Client: My target is a DUF1257 domain-containing protein from Cyanobacteriota: MSHLSILPTAYTRADLLETALQHEGFDVAKSAVMAPFNGKSHLVDLLANLPDGSPSLGWGLGSDGVITMVGDLQRLARHQSLEARLQRVARRYALLAALESMDCFGSSATMIIESF

The starting minibinder is: MTKKEIRELKKNAVRIRIEENGIEFDIYIVPLPLGKFLVVYEIFAEDDDDDDEYDFEVDAVTKNFKKLFKFAKKIMKSGKPKKFNKLRKLLEQ

Here is the predicted structure of the unmutated complex.
């Protein structure tokens, strides 16, 4: 019935991901256990919840620095508002990463960052 | 991916525009489903109307952004970027 999937992501910075999640309204717990419907547990580095009864989502940092997402894809597909919010999380993450990366660029250029 | 599809995706992007020495480097970071990203960039130069647009999917935005900014600095000094395939491979590492 309930089934958790593990999906690769392009995230590599759990601190930036945590900030992006919080900015988009998630309650975030670190080093948490994600319990699927039938009682099996999964350890995640970040566990995110919304107060509206949306399914929980987790992220785990692998040894290679790649972050994987853990979640019930069938429930996620049924919650279009959650998918849209996750896309805003990705956009926020990209903004944070871009701002951090531009600190290394020289001062001789004009730089403008826009987020729509 | 078609140019029309890219233009639609750019509407939700984080845009970074870098301008120096008559060269404009526009970078769009497009969020894709489930924590993936598409990077699209355009390079414009005043004395050579070479308006090439390039796209690639990246595995890690933070790691690849330093490489992208280093590449942009080299292009802006030289004025004629001829090695975008090498950039794509570098960013995918």

Where do they meet?

Consultant: The binder's first strand pairs with the target's backbone at Thr110, Ile112 and Glu114. Its sheet and second helix cover the target helix from Gln87 to Ser101 and the nearby Phe105, while a binder loop reaches target Ala10. All structures and outcomes here are computed predictions, not measurements.

Client: The first round is E19M/G35L. Binder Glu19, in the first strand, and Gly35, in that loop, make backbone hydrogen bonds with target Thr110 and Ala10, respectively. What happens?

Consultant: The pair is predicted to impair binding, so the starting design remains our template. Met19 keeps its backbone bond. Leu35 reaches target Tyr11, Trp59, Met69 and Leu86 but loses the bond to Ala10, perhaps because its bulk displaces the loop.

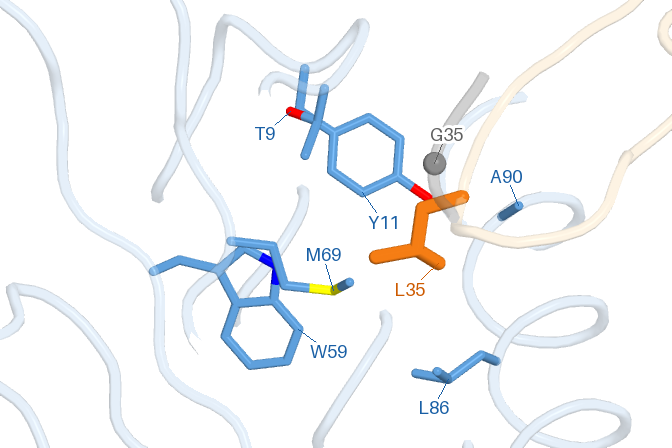
G35L near target Tyr11, Trp59, Met69 and Leu86, with the old side chain gray, the new one orange and target residues blue. Only one of the repeated predictions is pictured each time, with dashes for its possible hydrogen bonds; a bond that most other predictions lack is treated as absent in the text.

Client: What about I16W/I18E/F37L? In the binder's sheet, Ile16 touches target Ala98 and Ile113, Ile18 touches Phe105 and Met111, and Phe37 touches Ala10, Tyr11, Ala90 and Tyr93.

Consultant: This is predicted to be very harmful. No reliable arrangement of the complex emerges. Crowding from tryptophan, a charge against a nonpolar patch and the loss of an aromatic ring could each contribute.

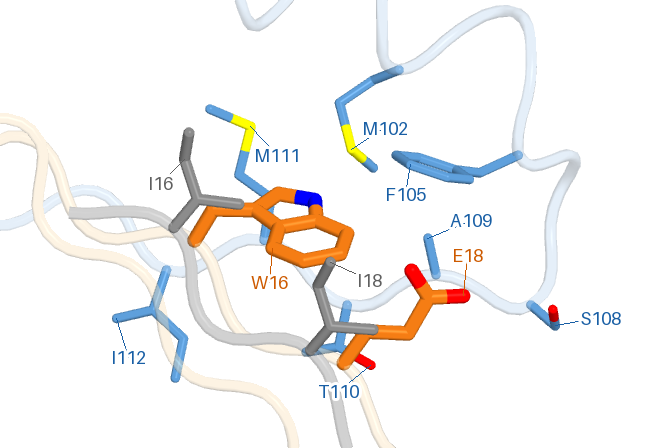
I16W/I18E near target Met102, Phe105 and Met111.

Client: And V14A/K73A? Binder Val14, in the first strand, rests against target Arg91 and Leu95, and Lys73, in the second helix, against target Phe105.

Consultant: Binding is predicted to improve, and this becomes the template. Both alanines keep those contacts, with Ala14 adding target Phe116 and Ala73 adding target Cys104. The binder shifts, bringing its Ile16 onto target Leu95 and its Ile18 onto Met102. Smaller side chains may let it settle closer, though neither change is tested alone.

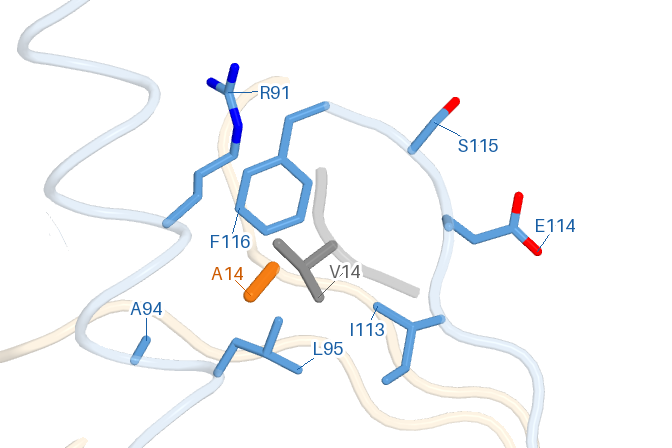
V14A beside target Arg91, Leu95 and Phe116.

Client: Next is V30F/L34P/F65L. Binder Val30, in the second strand, has no lasting contact, loop residue Leu34 grazes target Thr12, and Phe65, in the second helix, covers target Ala97 and Ala98.

Consultant: These are predicted to be helpful together, and all enter the template. Pro34 meets target Val66, Leu65 retains both alanine contacts, and Phe30 just brushes target Ala94. Binder Pro31 also gains target Tyr11 and Ala90. The new proline might steady the loop, but the credit cannot be divided.

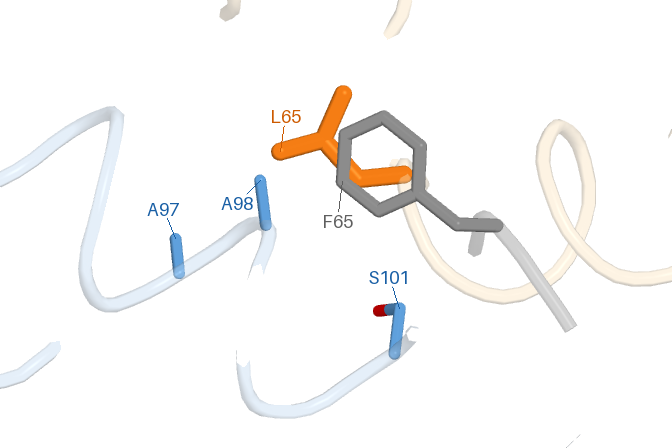
F65L facing target Ala97, Ala98 and Ser101.

Client: How does R17N/E19Y fare? Binder Arg17 and Glu19 pair with the target backbone at Ile112 and Thr110, and the arginine forms a salt bridge with target Glu114.

Consultant: It is predicted to be harmless, with no gain, so the template stays. Both backbone bonds survive while the salt bridge goes, suggesting that strand pairing matters more here than charge.

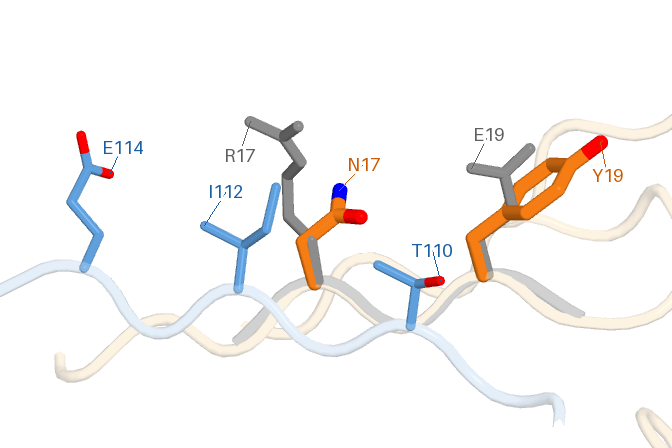
R17N/E19Y alongside target Thr110, Ile112 and Glu114.

Client: R17Y/F69Y replaces the same arginine, plus binder Phe69, which lies in the second helix against target Ala98, Ser101, Met102 and Phe105. The result?

Consultant: Predicted binding is impaired. Tyr17 keeps the backbone bond and Tyr69 keeps the same neighbors, but binder Pro31 loses target Tyr11 and binder Lys66 loses Ser101. The added hydroxyl at 69 may suit this largely nonpolar patch poorly, although Tyr17 could also be responsible.

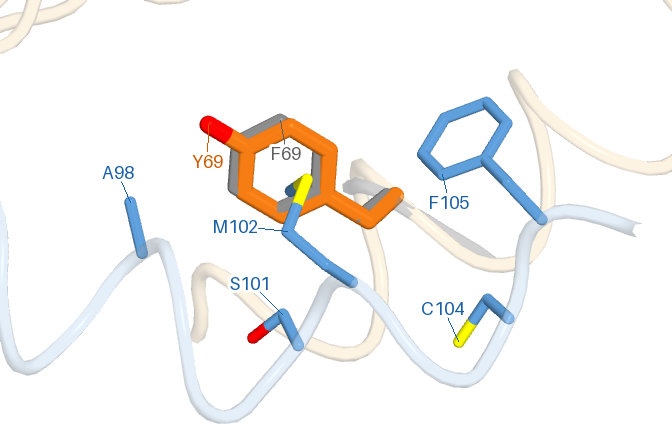
F69Y among target Ala98, Ser101, Met102 and Phe105.

Client: Consider R17K/P31S/K70F. Besides Arg17, it alters binder Pro31, in the second strand against target Tyr11, Ala90 and Ala94, and Lys70, in the second helix against target Cys104.

Consultant: That round is predicted to be harmful. Lys17 keeps the backbone bond without the salt bridge, Ser31 and Phe70 make only glancing contacts, and binder Gly35 loses its backbone bond to target Thr9. Proline's ring probably offers a fit and rigidity that serine lacks.

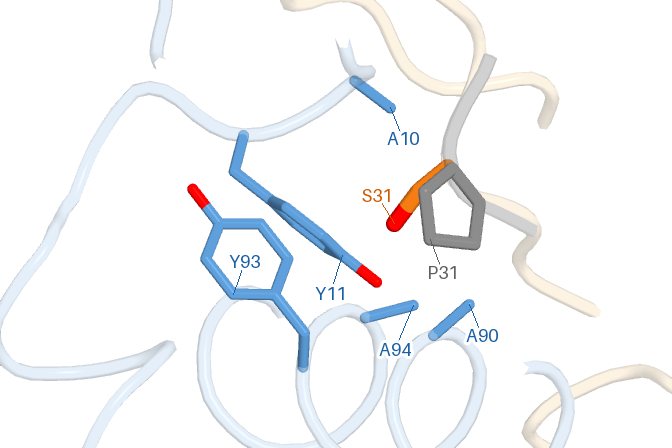
P31S near target Tyr11, Ala90 and Ala94.

Client: What of E20D/L65D? Binder Glu20, in the first strand, hydrogen-bonds to target Ser108 and touches Ala109. Binder Leu65 sits over target Ala97 and Ala98.

Consultant: It is predicted to impair binding severely, and the binder cannot be placed with confidence. Aspartate at 65 would put a charge against alanine methyl groups, while at 20 it may be too short to reach its partner.

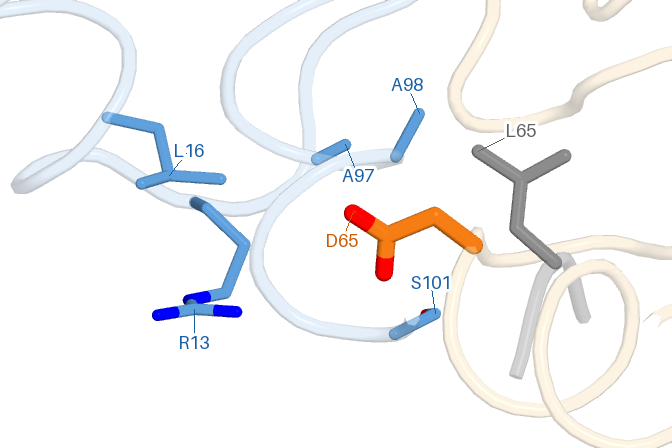
L65D, laid onto the template's pose, near target Ala97, Ala98 and Ser101.

Client: Then K11R/N12E/R15Q? In the binder's first helix, Lys11 skims target Arg91, and Asn12 skims Gln87 and Arg91. Binder Arg15 pairs with the backbone of target Glu114.

Consultant: The combination is predicted to be harmful. The new residues keep the same contacts, so these offer little explanation. Elsewhere, binder Pro31 and Lys66 lose target Tyr11 and Ser101, respectively.

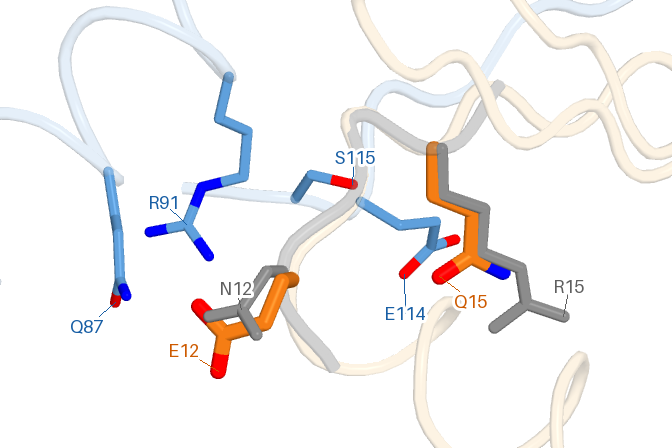
N12E/R15Q near target Gln87, Arg91 and Glu114.

Client: Now E20M/G35V/A72Y. Binder Glu20 bonds to target Ser108, Gly35 bonds to the backbone of target Thr9, and Ala72, in the second helix, lightly meets target Phe105.

Consultant: These are predicted to impair binding greatly. Met20 still touches target Ser108 and Ala109, and Val35 meets target Thr12 and Val66, but both hydrogen bonds disappear. Tyr72 remains marginal. The nonpolar contacts seem a poor exchange for those bonds.

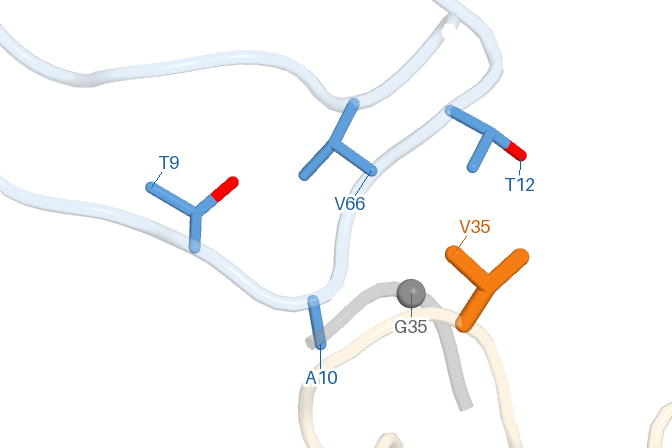
G35V beside target Thr9, Ala10, Thr12 and Val66.

Client: How about L32S/P33K/K77E? In the binder's second strand, Leu32 grazes target Ala10 and Pro33 contacts Thr9 and Ala10. Binder Lys77, in the second helix, has no regular partner.

Consultant: The set is predicted to improve binding and joins the template. Ser32 and Lys33 only brush target Ala10, and Glu77 has no steady contact. Binder Phe30 gains target Arg91, but other contacts go, including the bond from binder Gly35 to target Thr9. The contacts do not clearly explain the gain.

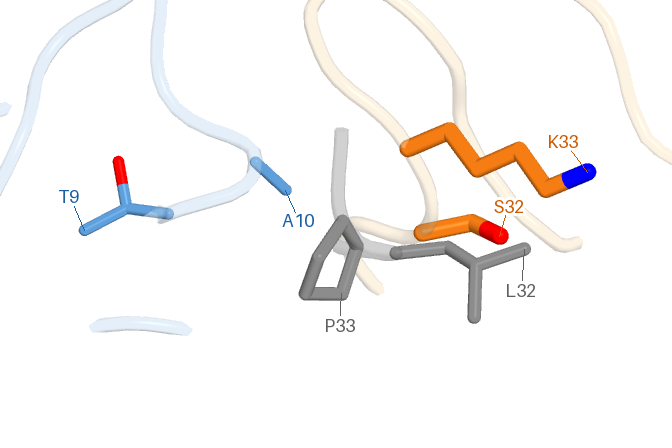
L32S/P33K next to target Thr9 and Ala10.

Client: And F37D/F69W/K70E? Binder Phe37 now covers target Tyr93, Ala94 and Ala97, Phe69 occupies the patch around target Met102, and Lys70 touches target Cys104.

Consultant: That is predicted to be highly harmful, leaving no trustworthy pose to inspect. Burying aspartate at 37 is probably costly, and tryptophan may overfill the space at 69, but the individual effects are unresolved.

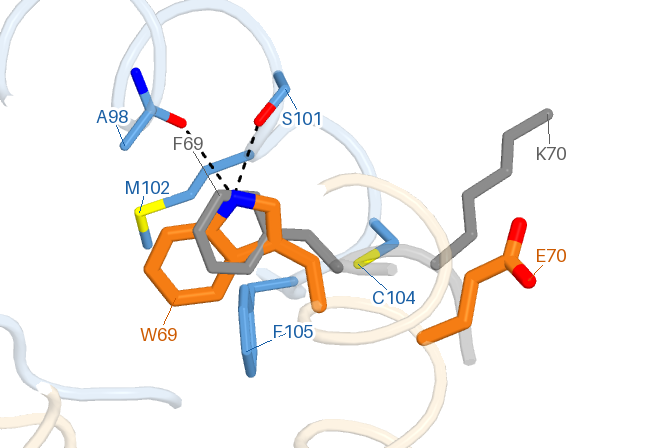
F69W/K70E near target Met102, Cys104 and Phe105.

Client: I29A/F30L/P31H changes a run of the binder's second strand. Ile29 contacts target Ala94, Phe30 contacts Ala90 and Arg91, and Pro31 contacts Ala90 and Ala94. What follows?

Consultant: Binding is predicted to be sharply impaired. Ala29 and Leu30 scarcely reach target Ala94, while His31 lies against target Ala10 and Tyr11 instead. The strand appears to lose its close fit over the target helix.

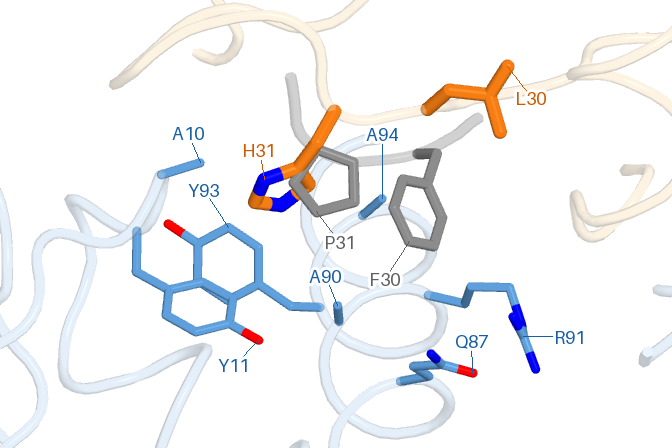
F30L/P31H near target Ala10, Tyr11, Ala90, Arg91 and Ala94.

Client: What does I16V/E19F/K33R do? Binder Ile16 touches target Leu95, Met102 and Met111, Glu19 pairs with target Thr110, and Lys33 skims target Ala10.

Consultant: It is predicted to be neutral, and the template is unchanged. Val16 retains only target Met102, Phe19 keeps the backbone bond and adds target Ile112, and Arg33 stays peripheral. Either each change is tolerated or the gains offset the losses.

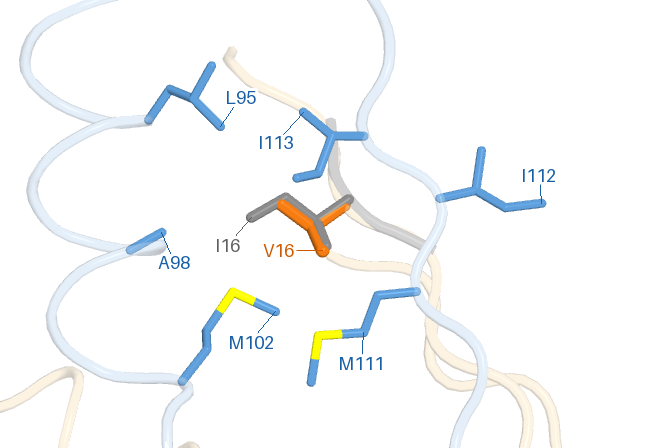
I16V among target Leu95, Met102 and Met111.

Client: Take N12H/P31M/K66Q. Binder Asn12 grazes target Gln87 and Arg91, Pro31 sits on target Ala90 and Ala94, and Lys66, in the second helix, meets target Ser101.

Consultant: This round is predicted to impair binding. His12 remains marginal and Gln66 keeps its contact. Met31 moves to target Ala10, Tyr11 and Tyr93, while binder Phe30 loses target Ala90 and Arg91. Replacing the proline again seems to unseat this strand.

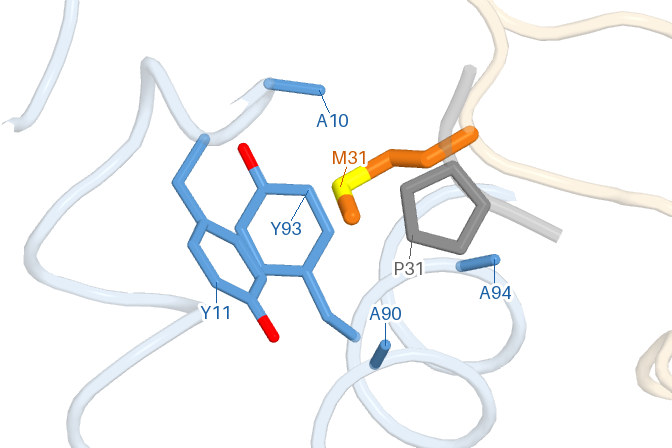
P31M beside target Ala10, Tyr11 and Tyr93.

Client: And R15Y/K66R? Binder Arg15 has both a backbone bond and a salt bridge with target Glu114, while Lys66 rests on target Ser101.

Consultant: The pair is predicted to leave binding about the same and is not carried forward. Tyr15 keeps the backbone bond but gives up the salt bridge. Arg66 adds a bridge to target Asp103 and a hydrogen bond to the backbone of target Glu100. These effects may cancel, or each may be small.

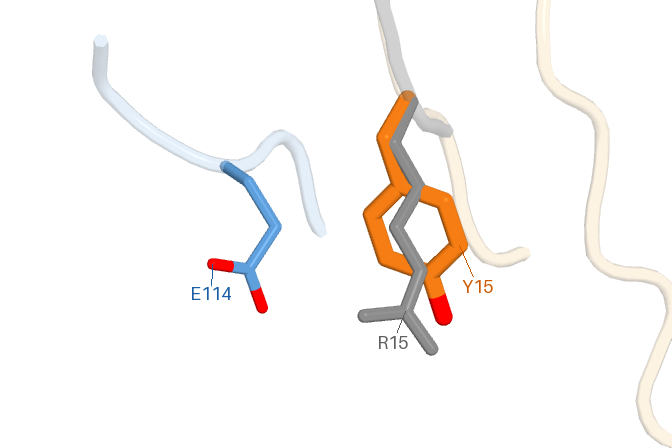
R15Y opposite target Glu114.

Client: What about I16V/E20T/F69L? Binder Ile16 meets target Leu95, Met102 and Met111, Glu20 bonds to target Ser108, and Phe69 covers target Ala98, Ser101, Met102 and Phe105.

Consultant: Together they are predicted to be very harmful. Val16 keeps only target Met102, Thr20 loses the hydrogen bond, and Leu69 meets the same neighbors with a smaller side chain. Since I16V is tolerated in another combination, suspicion falls mainly on E20T and F69L.

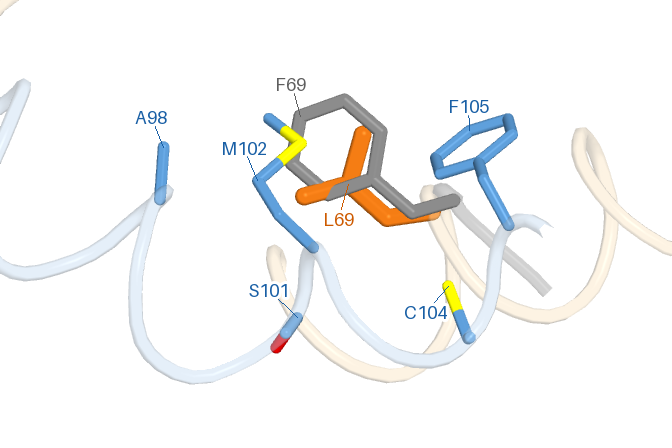
F69L facing target Ala98, Ser101, Met102 and Phe105.

Client: Which design is best overall?

Consultant: The template carrying V14A/K73A, V30F/L34P/F65L and L32S/P33K/K77E. Its modelled interface is confident, and its predicted binding is greatly improved over the start: MTKKEIRELKKNAARIRIEENGIEFDIYIFPSKPGKFLVVYEIFAEDDDDDDEYDFEVDAVTKNLKKLFKFAAKIMESGKPKKFNKLRKLLEQ

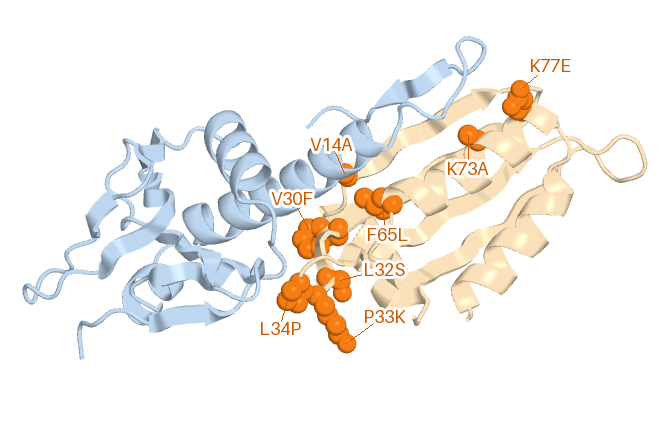
The final complex, with the target pale blue, the binder pale orange and side chains that differ from the start as orange spheres.

Client: So what does this target want from a binder?

Consultant: The predictions favor a strand that pairs with target Glu114, Ile112 and Thr110 through binder positions 15, 17 and 19, where side chains have some freedom. Between them, nonpolar Ile16 and Ile18 face the target's Met102 region, and binder Glu20 reaches target Ser108.

Over the alanine-rich target helix, they favor close nonpolar packing from binder Ile29, Phe30, Pro31, Phe37 and Leu65, with Phe69 beside target Met102 and Phe105. Alanines at binder positions 14 and 73 do well as a pair. In the binder's loop, Pro34 meets target Val66 and Gly35 bonds to the backbone of target Ala10.

They disfavor acidic residues at binder positions 18, 37 and 65, bulk at 35, and replacing Glu20, Pro31 or Phe69. Because the changes come in groups, these preferences are inferences. The recurring pattern is to preserve the backbone pairing and the snug nonpolar fit, and to avoid trading either for extra contacts elsewhere.